# Fitting a minibinder to the strands of a NUDIX protein

A site built from β-strands poses a mixed chemical problem. Exposed backbone needs well-aligned hydrogen-bond partners, oily side chains need cover, and nearby charges need water or an opposite charge. Here a 63-residue, three-helix binder faces such a site on a NUDIX domain-containing protein from an unclassified *Streptomyces*.

Target sequence: METRETVRAVLLDSADRLLMFRLVDSEGVPRWTCPGGGLKEGEGLDEAVRRELREETGLVAVQVGPLVWVGTPWITHRRGYAQLVKQSYVLVRTISTQVDHRSLQDHERKSIKGYRWWSLSELKATPERLLPDDDLVPQLESILKYGPPPKPVTVSG

Starting binder: VKTEEERERLRREDEEAERELEEFISSPEGARIFDDFMDRFFSSGPGRISLVEALRRARALAQ

Here is the predicted structure of the unmutated complex.
């Protein structure tokens, strides 16, 4: 079974707000996720997260930090084949909050139904689903209070 | 909120499940069972399944 490595940006602005994208899954259930996508052959995590942020947001002047979270793996179906997905979360900081969607590919435009810069207090208060489930808020809060963890934390997906 | 011990256990369970699933599909019969299961599971609508649950279900189909 093919393994697909993906990267997500835990992207913070100068006010410690987190950028999330709103997605609707195949069952019509809305959820918020960090920007990111699949690694290309030969790409490291730094290269992949910079490329994905440029493509999805237009942001290029970013400071890429450490790997902070690793998701528990799951299996999905892509183009008729099962794939094992392994997801890495990298801390990223930006001064600019100007998001530009003009670089998005057609399939990304169909998936992304919005974006928002969230404060921690807003994330704590929302009834909406935030990925990684049950881990996003406490793990983001830990980063904001204590800095990135010394080793990556295992999270749900 | 999960403890560090719970996170370590989940990580070890996933690592073991990955190894066991690779062994399960290493035979032609196991691969056929798994492929048939994946085709049926994903044609019914779900977008993903955990590695541990996929292994459990594949083994149940093999008896």

All structures and binding outcomes here are computed, not measured. Each step makes two swaps in the baseline, the best design so far, so neither swap can be judged alone.

## Around the target's I75 strand

Step 1 carries R11G and L21E, and is predicted to bind far worse than the starting baseline. In helix 1, R11 hydrogen-bonds to target T154, while L21 grazes target M1 and I75. The variant has no reliable pose. Glycine may cost both that bond and helix stability, and glutamate brings charge near oily groups.

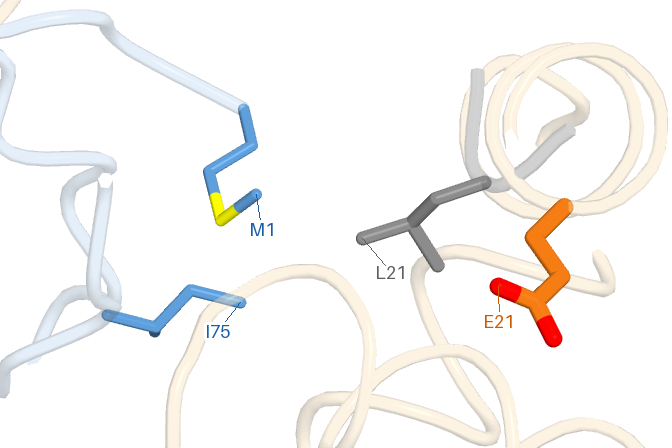
L21E overlaid on the baseline pose near target M1 and I75, with the old side chain gray, the new one orange and target residues blue. Throughout, dashed lines are the polar contacts of just the one model drawn; the description keeps to bonds found in a majority of the models.

For step 2, M38Y with R48V, the predicted verdict is strongly unfavorable. M38 in helix 2 rests against target A82, and R48, in the loop after that helix, lies against target W74. No dependable pose emerges. Valine removes a like charge near target R129, but probably cannot cover the tryptophan as arginine's long side chain does.

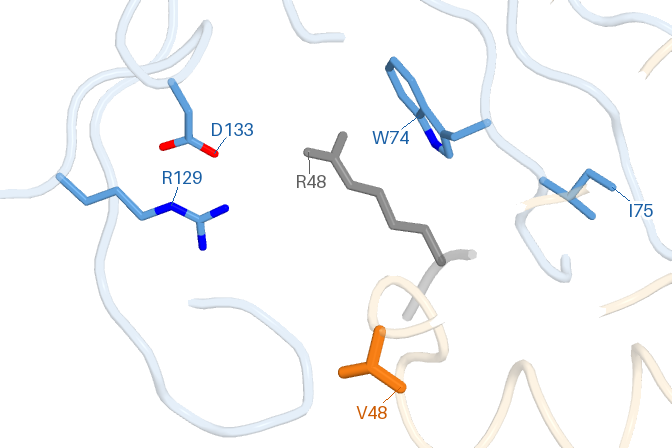
R48V overlaid on the baseline pose, with target W74, I75, R129 and D133.

Step 3 sets L21Y and I49M against the baseline: much weaker predicted binding. The loop's I49 meets target I75 through both its side chain and a backbone hydrogen bond. The variant cannot be placed with confidence. Methionine may hold a strand-like shape less well than branched isoleucine, or tyrosine may crowd position 21.

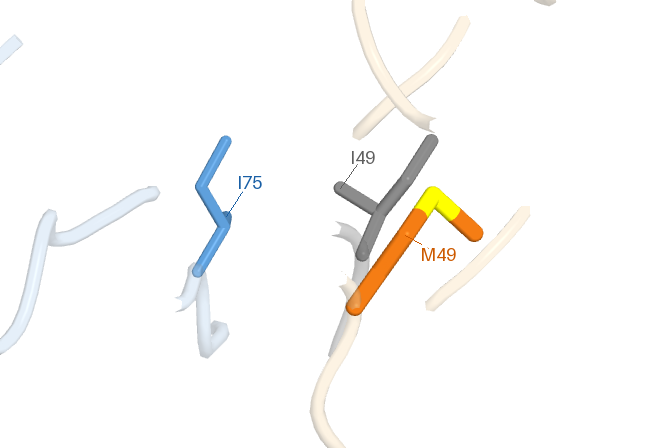
I49M beside target I75.

## Helix 3 and its surroundings

With I49V and L51E, step 4 falls far below the baseline in predicted binding. L51, in helix 3, covers target P73 and L84. The new pose is uncertain, but a carboxylate would suit that nonpolar patch poorly, and valine offers target I75 less surface.

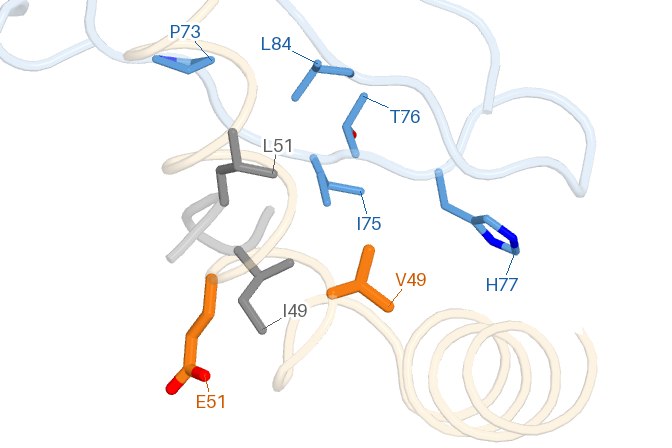
L51E and I49V overlaid on the baseline pose, with target P73, I75, T76, H77 and L84.

D39A and S50R earn step 5 a heavily unfavorable prediction. D39 in helix 2 only brushes target H77 and G80, as the loop's S50 does target P73 and W74. Such light contacts don't explain why the model finds no convincing pose.

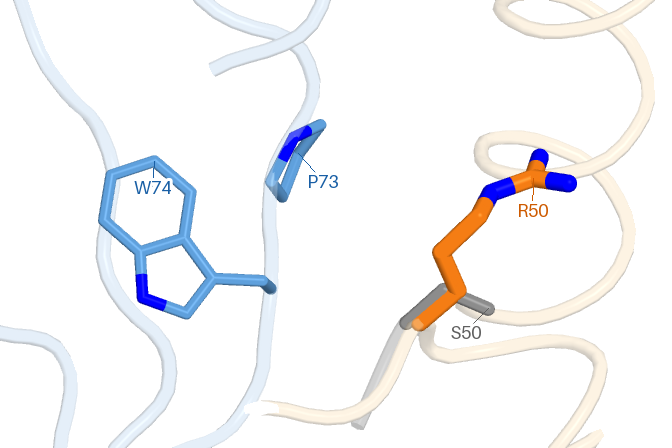
S50R near target P73 and W74.

Step 6, S50D plus L51W, comes out far worse in the prediction. Again the pose is unresolved. Tryptophan is hydrophobic but may be too bulky for leucine's place on target P73 and L84, and aspartate adds a charge next door.

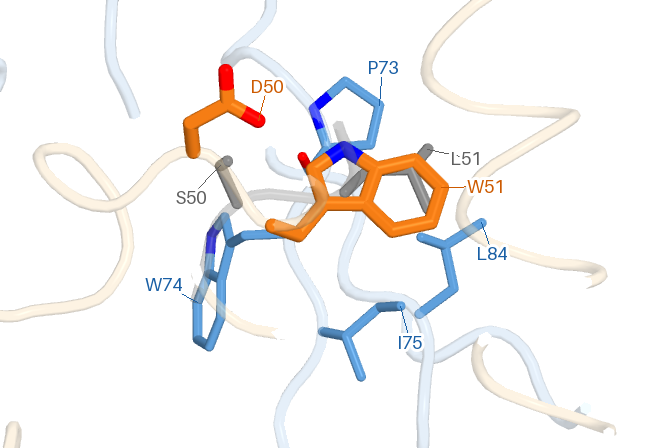
L51W and S50D, with target P73, W74, I75 and L84.

Step 7 introduces E22I and L51I, and is expected to underperform the baseline by a wide margin. Position 22 in helix 1 has no lasting target contact either way. I51 keeps target L84 but loses P73, outweighing, it seems, new contacts from R11 to target T154 and D14 to target T72. Shape may matter here as well as oiliness.

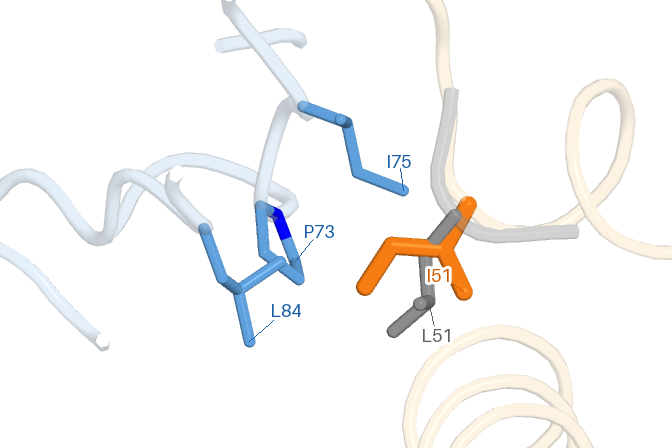
L51I, with target P73, I75 and L84.

The computed verdict on step 8, E29R with R59Q, is favorable, and both swaps carry forward. These positions, in helices 2 and 3, make no persistent target contact before or after. Elsewhere, L51 gains a backbone hydrogen bond to target P73, while K2 loses its bond to target S156 and I49 its packing against target I75. Any benefit appears indirect.

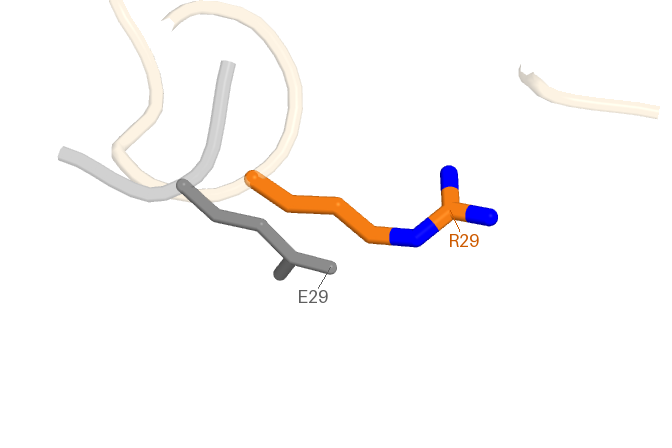
E29R, with no target residue close enough to draw.

Step 9 compares E18D and L51S with the new baseline: far poorer predicted binding. E18 in helix 1 touches target L84 and forms a salt bridge with target K86. The variant has no trustworthy pose. Aspartate may fall short of the lysine, and serine would leave target P73 and L84 largely uncovered.

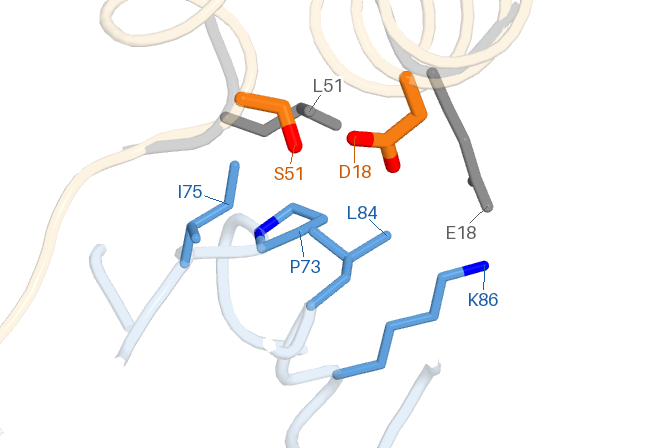
L51S and E18D overlaid on the baseline pose, with target P73, I75, L84 and K86.

## From the amino terminus to the central loop

Carrying K2R and D14S, step 10 is predicted to outperform the baseline, and replaces it. Near the amino terminus, R2 keeps lysine's salt bridge to target D135 and also packs against that residue. In helix 1, S14 retains aspartate's contact with target T72 but gives up P73, and R7 now reaches target Q139. Arginine's broad charged group may suit this acidic stretch better.

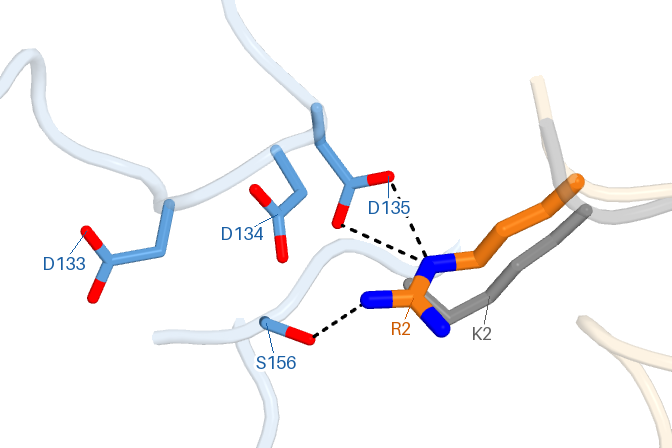
K2R, with target D133, D134, D135 and S156.

For R40D and S44Q in step 11, the prediction is neutral, and the baseline stays. Neither helix 2 position engages the target consistently before or after, which may be why even a charge reversal is tolerated.

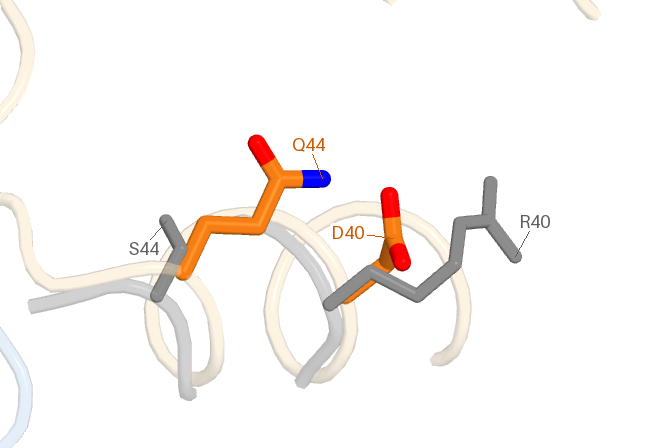
S44Q and R40D, with no target residue close enough to draw.

Step 12, E18Y with M38K, rates far worse in modelled binding. Y18 lies against target P73 and L84 but forfeits the salt bridge to target K86. M38 only skims target I75, H77 and A82 in this baseline; K38 skims target M1 and A82, bringing charge to a nonpolar area. New packing by L10 on target V155 and L51 on target I75 apparently cannot compensate.

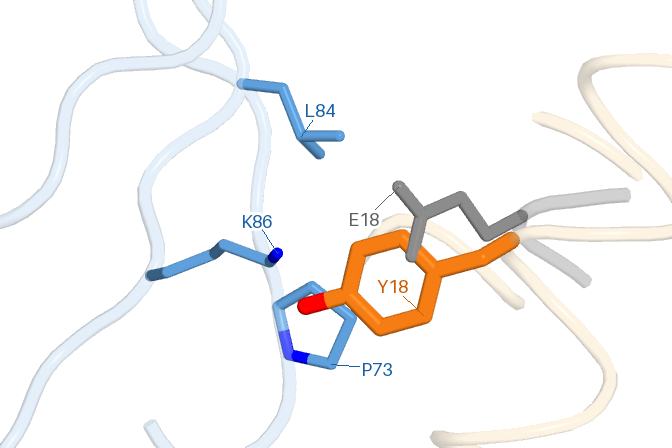
E18Y, with target P73, L84 and K86.

Step 13 has G47S and R48L, and trails the baseline badly in predicted binding. G47's backbone hydrogen-bonds to target T76, and R48 now contacts target W74 and L131. No credible pose is found. The loop may need a backbone shape that comes easily only to glycine, or leucine may be a poor stand-in for arginine.

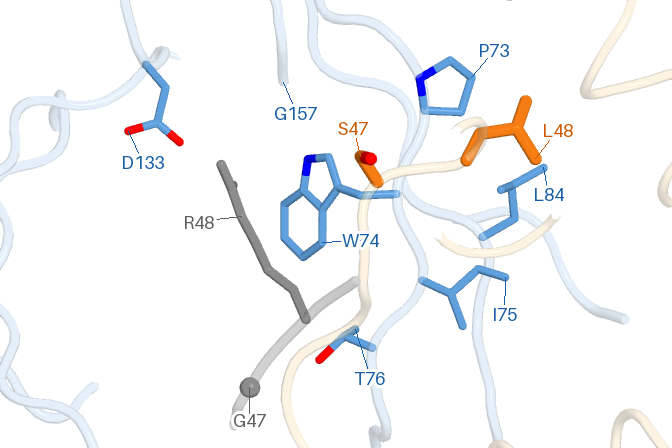
R48L and G47S overlaid on the baseline pose, with target residues including W74, I75, T76 and D133.

L10E and S27T give step 14 an even verdict in the prediction, and neither is kept. L10 in helix 1 sits against target T72 and T154, whereas E10 just grazes T72. Loop position 27 stays clear of the target, and S14 shifts from target T72 to P73. Leucine's packing here seems dispensable.

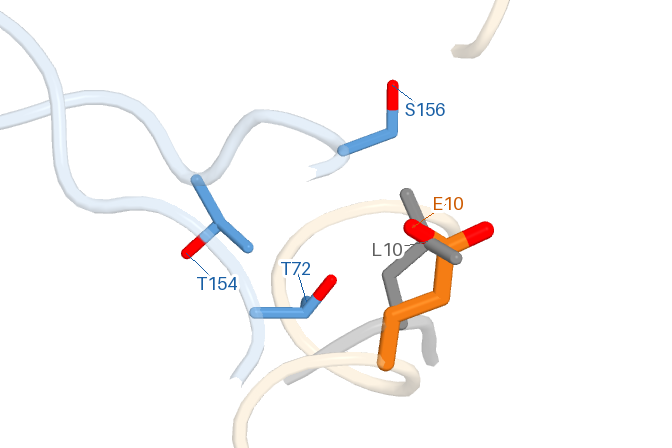
L10E, with target T72, T154 and S156.

Step 15 pits R7M and S50K against the baseline: much worse predicted binding. R7 in helix 1 forms a salt bridge with target D135, hydrogen-bonds to the backbone of target T154, and touches target Q139 and V153. The variant's placement is unreliable. Methionine cannot replace those polar interactions, though lysine in place of the lightly touching S50 could also contribute.

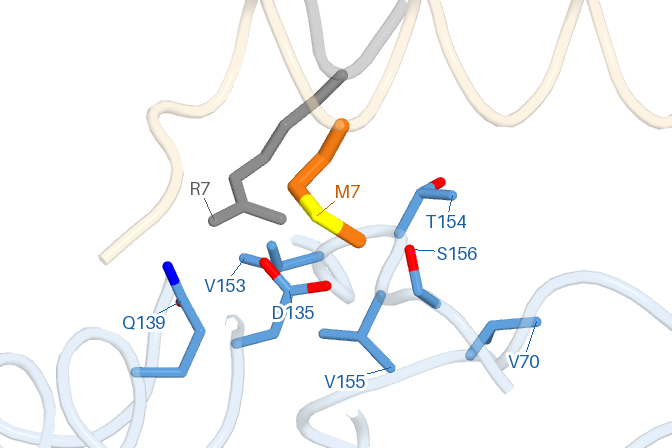
R7M overlaid on the baseline pose, with target residues including D135, Q139, V153 and T154.

## The face of helix 2

With L21V and F42Y, step 16 is expected to bind far less well than the baseline. V21 settles against target M1. F42 covers target I75, T76 and H77; Y42 trades the I75 packing for a hydrogen bond to that residue's backbone, and G47 loses its bond to target T76. The hydroxyl may disturb the strand pairing, despite a new D39 hydrogen bond to target H77 and an R48 salt bridge to target D133.

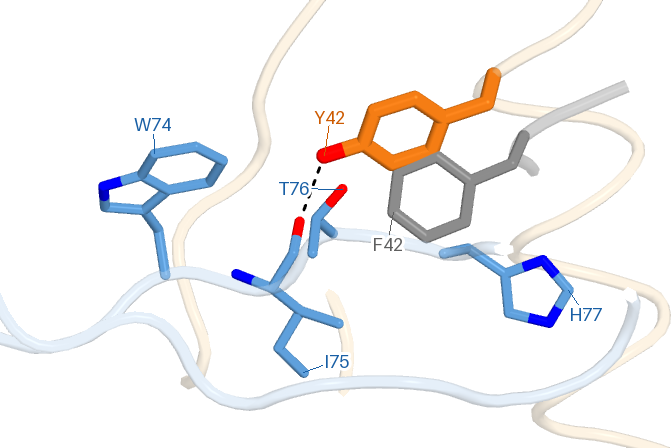
F42Y, with target W74, I75, T76 and H77.

The predicted verdict for step 17, M38L with L55V, is favorable, making this the baseline. L38 presses against target I75, which methionine only brushed, while position 55 in helix 3 stays off the interface. Better cover for I75 plausibly outweighs the contacts lost from R7 to target Q139 and E18 to target L84.

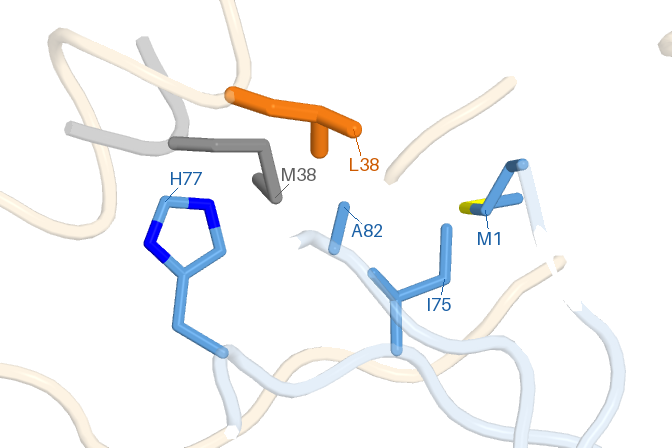
M38L, with target M1, I75, H77 and A82.

Step 18, F42Y with G47Q, comes out far behind the baseline in the prediction. Y42 again exchanges packing against target I75 for a hydrogen bond to its backbone, and Q47 lacks glycine's bond to target T76. R48 no longer lies near the like charge of target R129, to no evident benefit. Both tyrosine variants lose the T76 bond, though neither isolates the cause.

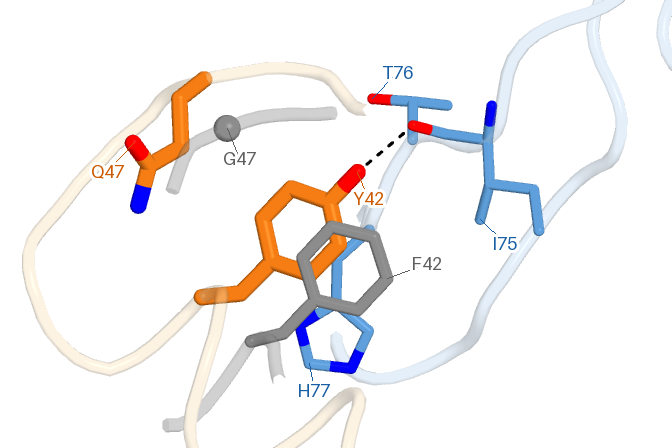
F42Y and G47Q, with target I75, T76 and H77.

## The whole interface

The best design comes from step 17 and carries K2R, D14S, E29R, M38L, L55V and R59Q. It is predicted to bind far better than the start, with a confidently modelled interface.

Final binder: VRTEEERERLRRESEEAERELEEFISSPRGARIFDDFLDRFFSSGPGRISLVEAVRRAQALAQ

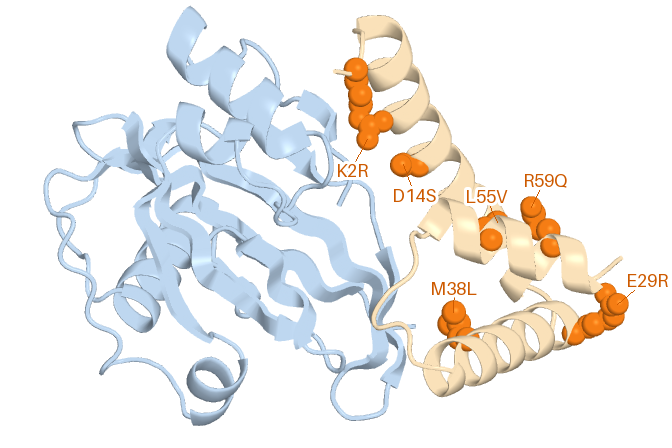
The final complex, with the target pale blue, the binder pale orange and side chains that differ from the start as orange spheres.

The predictions favor a binder that follows the target's strand, with backbone hydrogen bonds from G47, I49 and L51 to target T76, I75 and P73. Around these they favor well-fitted nonpolar side chains: F34, L38 and F42 over target I75, and leucine at 51 over target P73 and L84. Long charged side chains complete the interface, with R2 and R7 at target D135, E18 at target K86, and R48 against target W74.

With the caution that every swap came paired, the predictions argue against reshaping L51, adding a hydroxyl to F42, putting charge or a bulky ring at 38, or giving up the salt bridges from R7 and E18. They also favor leaving binder residues 47 to 50 unchanged, even where their contacts look light.